Designing a nanobody against a PemK/MazF family toxin

A phenylalanine on a helix near the end of the chain stood out at this binding site, its aromatic ring surrounded by side chains of the starting nanobody. The target was a type II toxin-antitoxin system PemK/MazF family toxin from Negativicoccus succinicivorans. Every structure and binding effect described here was predicted by computation, not measured.

Target sequence: MEIGEWEVWWAFVKFEDSSQIKRRPVLILGTGEIAIIAPLTSHEPRKGYVGEYELRSWQKVGLSKPSVIRLSKKGKINSKYLDCKIGVLPGGDIERIKIVMEFHQL

Starting nanobody: QVQLVETGGGLVQPGGSLKLSCAASGSTSGITAVGWYRQAPGKQRELVATMEGDVPTISEDSVKGRFTISRDNAKNTVYLQMNSLKPEDTAVYYCNALADYGTLLRYWGQGTQVTVSS

The two are predicted to dock like this:
Amino acid sequence: MEIGEWEVWWAFVKFEDSSQIKRRPVLILGTGEIAIIAPLTSHEPRKGYVGEYELRSWQKVGLSKPSVIRLSKKGKINSKYLDCKIGVLPGGDIERIKIVMEFHQL
Amino acid sequence: QVQLVETGGGLVQPGGSLKLSCAASGSTSGITAVGWYRQAPGKQRELVATMEGDVPTISEDSVKGRFTISRDNAKNTVYLQMNSLKPEDTAVYYCNALADYGTLLRYWGQGTQVTVSS
């Protein structure tokens, strides 16, 4: 399974204080056996967190709902938990995310 | 379009406090995030703290618990409260803003010197 930077994938992940593993969209920020990912959510941007990136192009990526990328919650995941590819971010979103991440050093 | 002016720097003894101000002027309605960076002599510029909306983040571990970022929206001003200052905090402190006017742009202030010396 080949994964690429700036791709959006379904992944089996355990976020927050949940005891459940859930299938959630993630953005690939780094590739390898251990991938670096940031989660996506269909909820509103959270107050109290920087880097809540509202993805303008969610339809072009292949998502079914308006989505927020939670850049401050990026983490590591074994790439075997990546399920299937949803799509790739457009260049405009990639540029904006890079600027936001650099600004906050996320 | 955006001008940033830092004030509040100076000479202070170890253990002292300073409050830095960053006043924004011009087309300030597009500002989405603000931050404080510092650069000590011979070192790279490093991020100290950022704020997006009303959400603060302290990015440098050595200043956690000692520095606080805050803002006054009515004055378009962001503050860095620096307590328990150490000689290692000696640096030029720069204000930085991220603004969205269709394209995301970064703006820098001129910097204010903070010197912590006994």

Numbering ran sequentially along each chain, not by an antibody scheme. The phenylalanine, target Phe103, lay against binder Ala33 in CDR1, Thr50 in CDR2, and Asn96, Leu98 and Arg106 in CDR3. CDR3 also reached target Arg96 and Ile99 on the same helix, while CDR2 met the target loop from Gly48 to Gly51. Each mutant was made from, and compared with, the best design so far, called the baseline.

1. Following Ser59Ala, the binder was predicted to bind more strongly. Ser59 in CDR2 had only grazed target His104, and alanine made no lasting contact. Elsewhere, the framework backbone at Arg45 and Leu47 gained hydrogen bonds to target Gln105, and binder Arg106 met target Ile99. Binder Thr50 lost its hydrogen bond to target His104, and binder Glu52 let go of the target loop. The benefit was probably indirect. This mutant became the baseline.

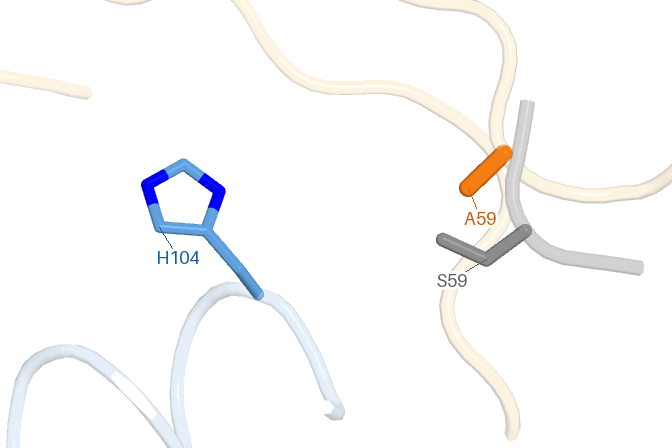
Ser59Ala beside target His104, with the old side chain gray, the new one orange and the target blue. In every panel, a dashed line is a polar contact in that particular model; the description keeps to bonds found in a majority of the models.

2. The binder was altered by Thr57Pro/Asn96Ser/Leu98Pro/Arg106Ile, and its predicted grip was greatly loosened. Binder positions 96, 98 and 106 had all touched target Phe103, while Thr57 had skimmed target Val50. No reliable bound structure emerged. Lost packing or backbone strain from the prolines could have been responsible, and the baseline stood.

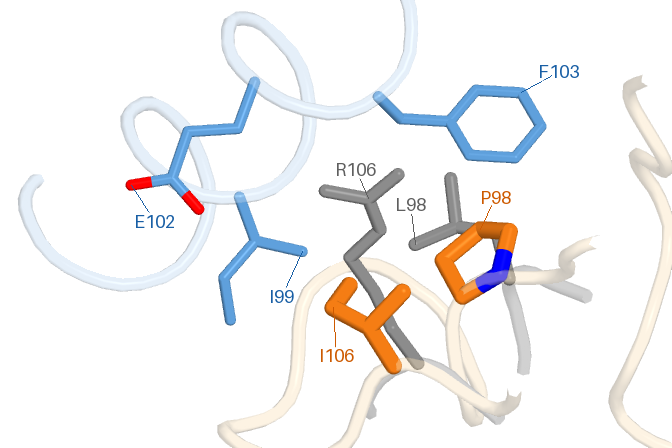
Arg106Ile and Leu98Pro overlaid on the baseline pose, near target Ile99, Glu102 and Phe103.

3. Val34Phe/Thr50Asp/Leu104Asn/Arg106Tyr pushed predicted binding sharply downward. Binder Thr50 and Arg106 had rested against target Phe103, with Val34 at its fringe, and Leu104 had lain against target Arg96 and Ile99. The mutant could not be placed with confidence and was dropped. A charge beside the ring and an amide in place of leucine were both plausible liabilities.

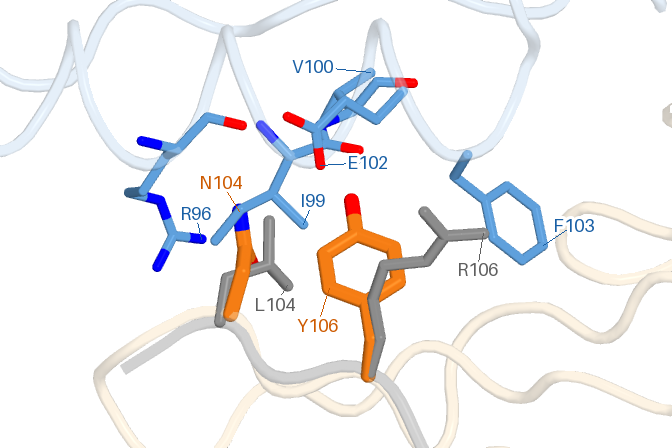
Arg106Tyr and Leu104Asn overlaid on the baseline pose, near target Arg96, Ile99 and Phe103.

4. Applied to the baseline, Leu98Glu was predicted to be highly detrimental to binding. This CDR3 leucine had pressed against target Phe103, and replacing it alone left no dependable complex. A carboxylate is costly to remove from water, and the nonpolar ring presumably offered little in return. Leucine stayed.

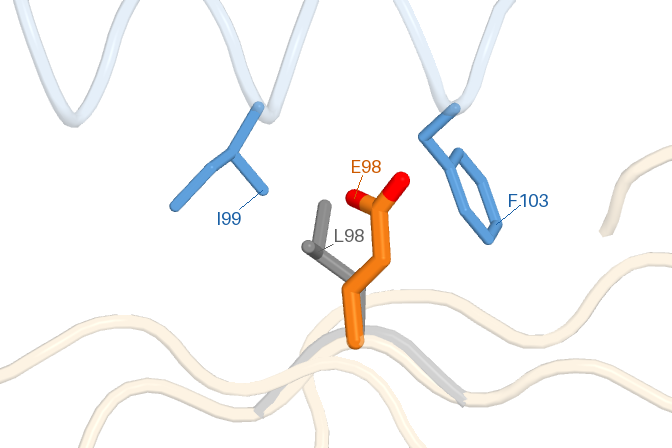
Leu98Glu overlaid on the baseline pose, near target Ile99 and Phe103.

5. Following Val55Ile/Asp100Glu, the binder was expected to bind about as strongly as before. Isoleucine in CDR2 touched target Gly48 just as valine had. In CDR3, Asp100 had formed salt bridges with target Arg56 and Arg96, and the longer glutamate kept only the one to Arg96. These conservative changes seemed tolerated together, but were not carried forward.

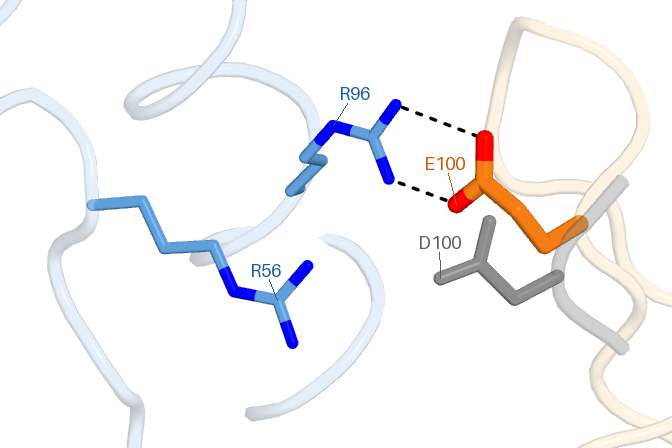
Asp100Glu with target Arg56 and Arg96.

6. The binder was altered by Leu104Asn alone, which severely loosened its modelled grip. The leucine had covered target Arg96 and Ile99, whereas the mutant had no trustworthy pose. Asparagine is similar in size but polar, suggesting that this patch needed a hydrophobic partner. The change was discarded, and could by itself have accounted for the loss in mutant 3.

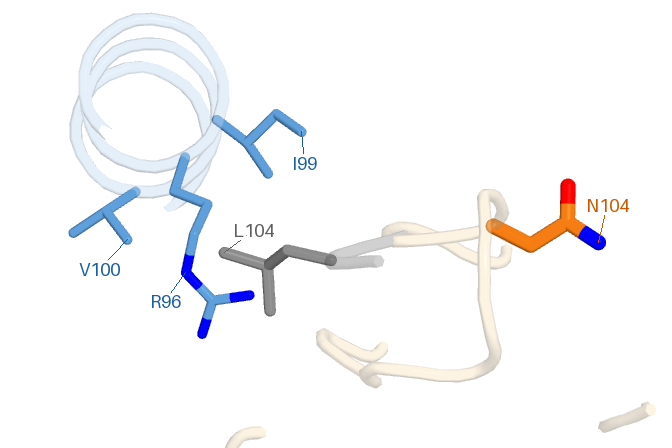
Leu104Asn overlaid on the baseline pose, near target Arg96, Ile99 and Val100.

7. Val34Lys/Leu104Trp drove computed binding far downward. Binder Val34 in CDR1 had scarcely reached target Phe103, and Leu104 had fitted against the target helix. The new contacts were uncertain. Tryptophan may have been too bulky, or lysine may have disturbed the nanobody's own fold. Neither was kept.

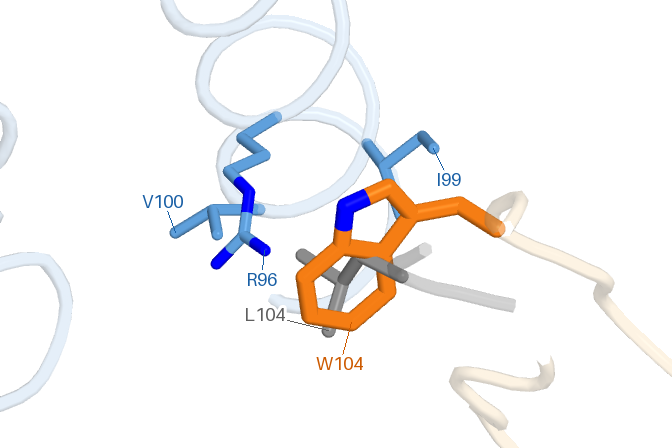
Leu104Trp with target Arg96, Ile99 and Val100.

8. Applied to the baseline, Val55Thr/Asn96Thr was predicted to be beneficial for binding. Threonine resembles valine in shape but carries a hydroxyl, and binder Thr55 kept the contact with target Gly48 while adding a hydrogen bond to its backbone and packing against Tyr49. Binder Thr96 met target Phe103 as asparagine had. Elsewhere, binder Tyr37 gained a hydrogen bond to the backbone of target Glu102, and binder Thr50 and Glu52 regained contacts with target His104 and Val50, respectively. The contacts gained in mutant 1 disappeared. Neither change could be credited alone, and both entered the baseline.

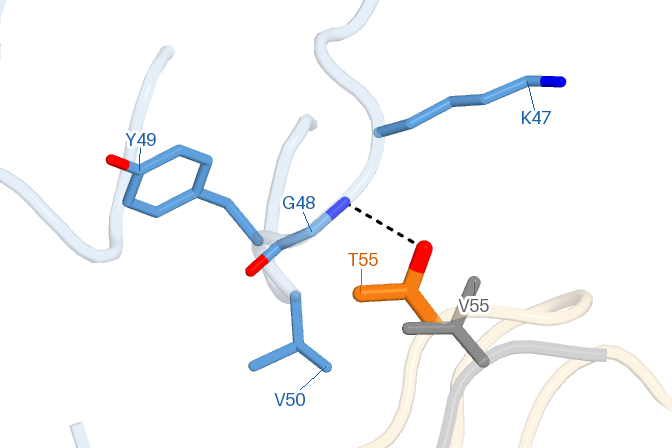
Val55Thr with target Lys47, Gly48, Tyr49 and Val50.

9. Following Glu52Tyr/Thr96Tyr/Leu104Thr/Arg106Trp, the binder was predicted to bind far more weakly. In the baseline, binder Glu52 had touched target Val50 and hydrogen-bonded to target His104 and the Gly51 backbone, linking loop and helix. The other three positions had lined the helix. No convincing complex emerged, perhaps because three new aromatic side chains crowded the interface, and the mutant was set aside.

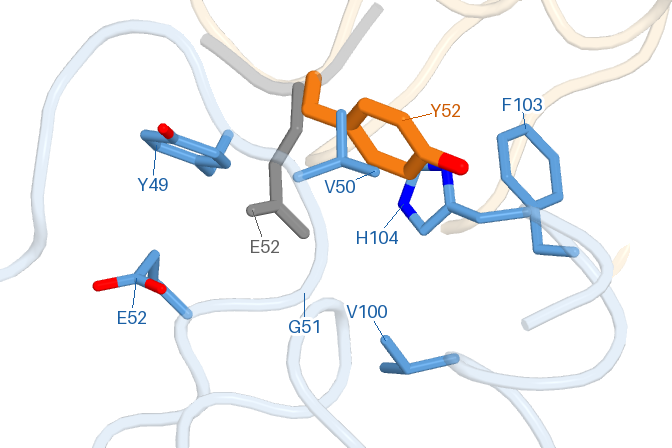
Glu52Tyr overlaid on the baseline pose, near target Val50, Gly51 and His104.

10. The binder was altered by Ile58Val, and its predicted grip stayed about as it was. Neither side chain at this CDR2 position held a contact with the target, which probably explained why losing one carbon mattered little. The baseline kept isoleucine.

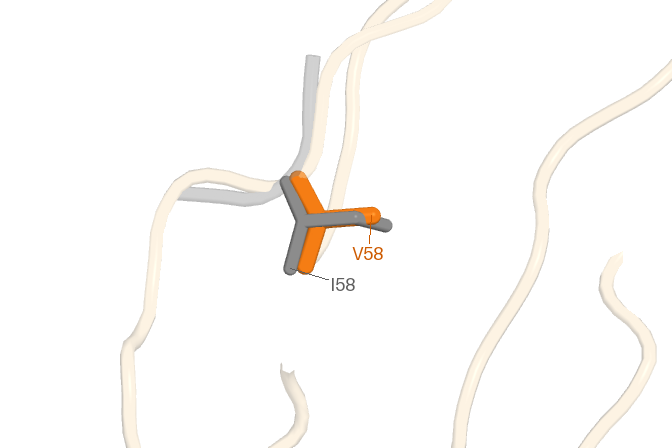
Ile58Val, with no target residue close enough to be drawn.

11. Glu52Phe/Asp100Tyr sent modelled binding steeply downward. Phenylalanine could not supply the side-chain hydrogen bonding of binder Glu52, and tyrosine could not replace the salt bridge from Asp100 to target Arg96. Either loss might have mattered, but the mutant's pose was too uncertain to say. Both acids were retained.

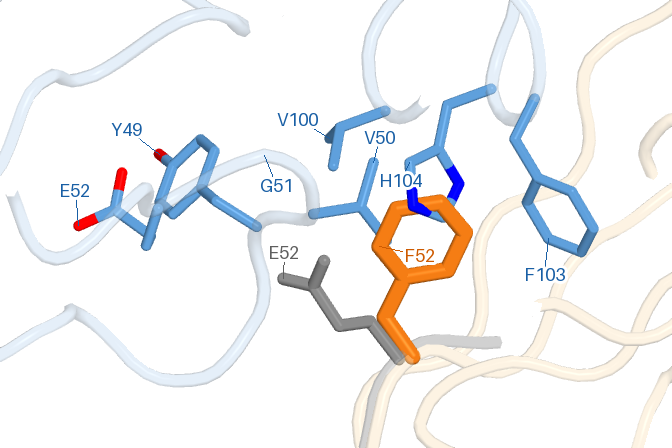
Glu52Phe overlaid on the baseline pose, near target Val50, Gly51 and His104.

12. Applied to the baseline, Gly35Asn/Glu52Asp/Leu98Trp/Gly102Met was predicted to be very harmful to binding. Binder Leu98 had nestled among target Ile99, Val100 and Phe103, while binder Gly35 and Gly102 had brushed target Phe103 and Arg96, respectively. Added bulk may not have fitted, and aspartate may have fallen short of glutamate's partners. The mutant gave no reliable pose and was dropped.

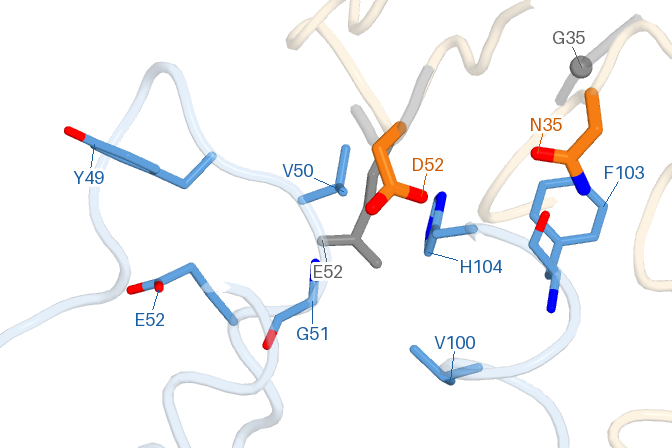
Glu52Asp and Gly35Asn overlaid on the baseline pose, near target Val50, Gly51, Phe103 and His104.

13. Following Glu52Gln/Leu104His, the binder was expected to bind much more weakly. Glutamine removed the binder's charge near target Gly51 and His104, and histidine put a polar ring where leucine had met target Arg96 and Ile99. New contacts could not be assigned. Given mutant 6, losing leucine might have been enough, so glutamine's effect remained unknown. The baseline was unchanged.

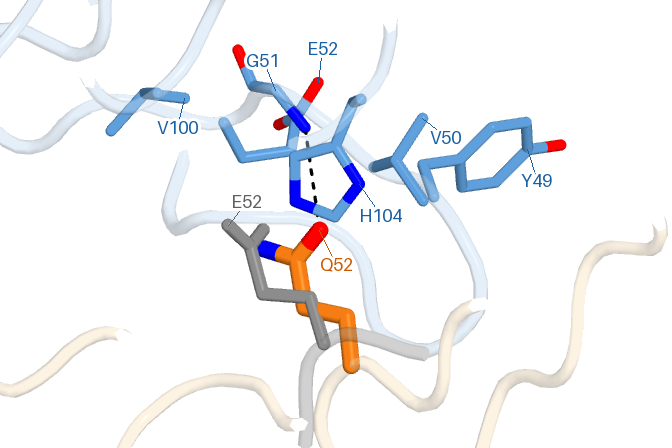
Glu52Gln with target Val50, Gly51 and His104.

14. The binder was altered by Leu98Gly, and its computed grip was drastically loosened. Glycine removed the side chain that had spanned target Ile99, Val100 and Phe103, leaving no well-defined complex. With Leu98Glu, this suggested that the position needed nonpolar bulk, although added loop flexibility could also have contributed. Leucine again stayed.

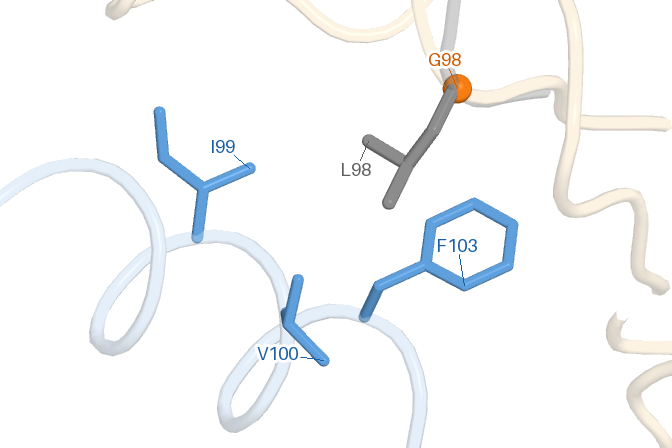
Leu98Gly overlaid on the baseline pose, near target Ile99, Val100 and Phe103.

15. Thr50Ser/Thr96Trp/Leu104Trp/Arg106His pushed predicted binding a long way down. Binder Thr50, Thr96 and Arg106 had bordered target Phe103, with Leu104 farther along the helix. Two tryptophans may have overfilled this surface, but without a credible pose the cause stayed open. None of the changes was adopted.

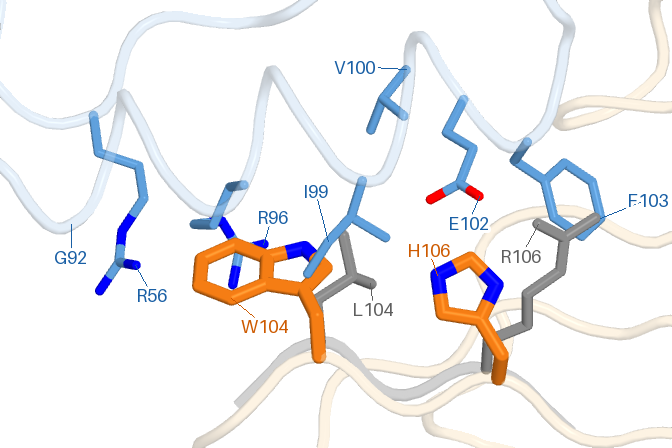
Leu104Trp and Arg106His overlaid on the baseline pose, near target Arg96, Ile99 and Phe103.

16. Applied to the baseline, Thr50Leu/Asp100Tyr was predicted to be strongly detrimental. Binder Thr50 had combined packing against target Phe103 with a hydrogen bond to His104, which leucine's side chain could not make. Tyrosine also removed the charge facing target Arg96. Either could have explained the absence of a dependable complex, and the baseline stood.

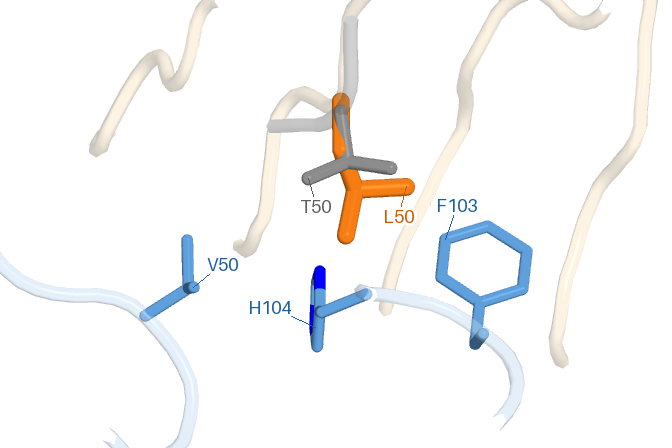
Thr50Leu overlaid on the baseline pose, near target Val50, Phe103 and His104.

17. Following Thr50Leu/Thr96Ile/Ala97Phe/Asp100Leu, modelled binding was far weaker. Binder Thr96 had touched target Phe103, Ala97 had grazed it, and Thr50 and Asp100 had supplied polar partners for target His104 and Arg96. Extra hydrophobicity apparently did not substitute for that arrangement. The mutant could not be positioned reliably and was discarded.

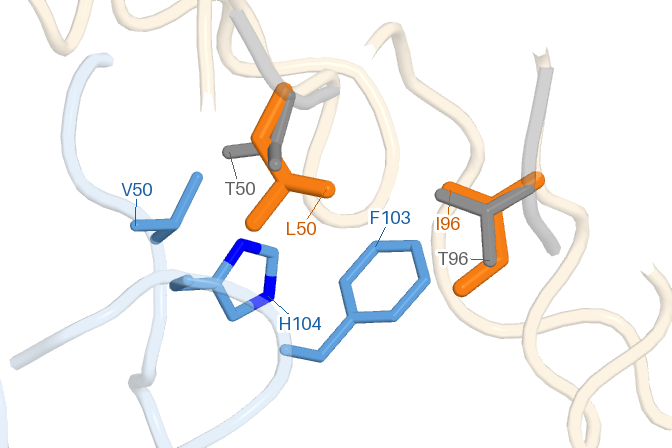
Thr50Leu and Thr96Ile overlaid on the baseline pose, near target Val50, Phe103 and His104.

18. The binder was altered by Gly35Ala/Thr50Ile/Asp100Ser/Leu104Phe, greatly loosening its predicted grip. The hydroxyl facing target His104 and the charge facing target Arg96 were again removed together, while binder positions 35 and 104 grew larger beside the helix. Lost polar contacts or crowding could have been responsible. No clear pose resulted, and nothing was carried forward.

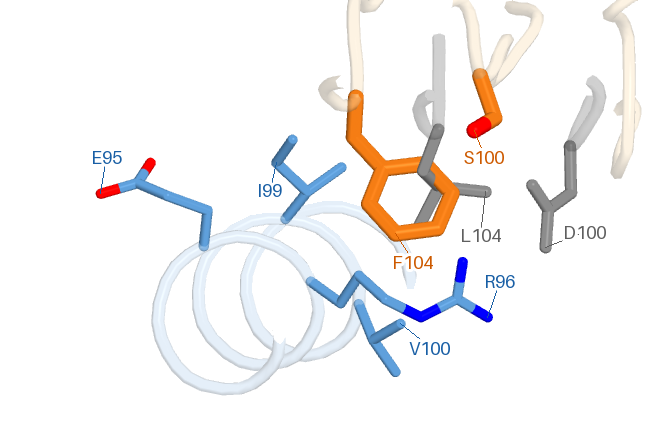
Leu104Phe and Asp100Ser with target Glu95, Arg96, Ile99 and Val100.

19. Ala33Asp/Ile58Val/Ala97Leu/Leu105Ser pushed predicted binding upward. In CDR1, Asp33 preserved alanine's contact with target Phe103 and added packing and a hydrogen bond to target His104, whose ring can donate to a carboxylate. Binder position 97 still only skimmed target Phe103, and positions 58 and 105 had no lasting target contact before or after. Asp33 offered the most visible explanation, but was not tested alone. All four changes were kept.

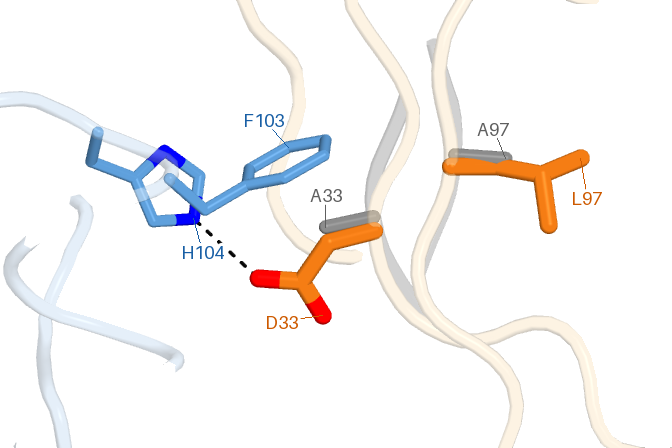
Ala33Asp and Ala97Leu with target Phe103 and His104.

Mutant 19 was the best design overall, carrying Ala33Asp/Val55Thr/Ile58Val/Ser59Ala/Asn96Thr/Ala97Leu/Leu105Ser. It was predicted to bind far better than the starting nanobody, with moderate confidence in the modelled interface.

Final nanobody: QVQLVETGGGLVQPGGSLKLSCAASGSTSGITDVGWYRQAPGKQRELVATMEGDTPTVAEDSVKGRFTISRDNAKNTVYLQMNSLKPEDTAVYYCTLLADYGTLSRYWGQGTQVTVSS

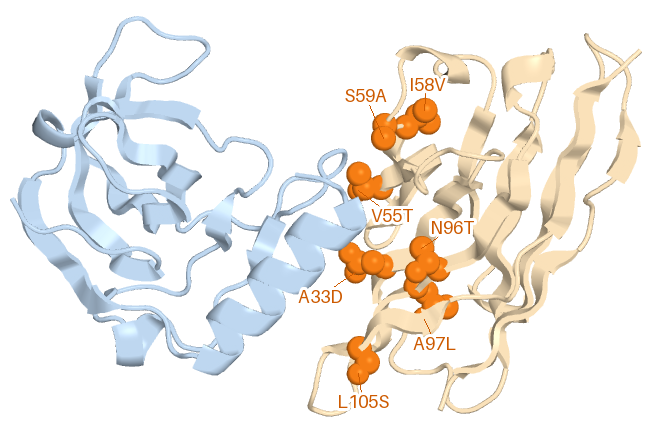
The whole final complex, with the target pale blue, the binder pale orange and side chains that differ from the start as orange spheres.

Against this target, the predictions favored medium-sized hydrophobic side chains along the helix. Single changes supported this most directly for binder Leu98, against target Ile99, Val100 and Phe103, and binder Leu104, against target Arg96 and Ile99. Binder Asp33, Thr50, Thr96 and Arg106 completed the enclosure of target Phe103, while framework Tyr37 hydrogen-bonded to the helix backbone.

Around that core, the favored design had well-placed polar groups, although the evidence came from combined changes. Binder Asp33 and Thr50 hydrogen-bonded to target His104, binder Glu52 and Thr55 engaged the backbone of the target loop, and an acid at binder position 100 paired with target Arg96. The predictions disfavored charge or loss of the side chain at binder position 98 and a polar amide at 104. They also disfavored combinations that stripped away the polar partners or put large aromatic side chains at the main contact positions.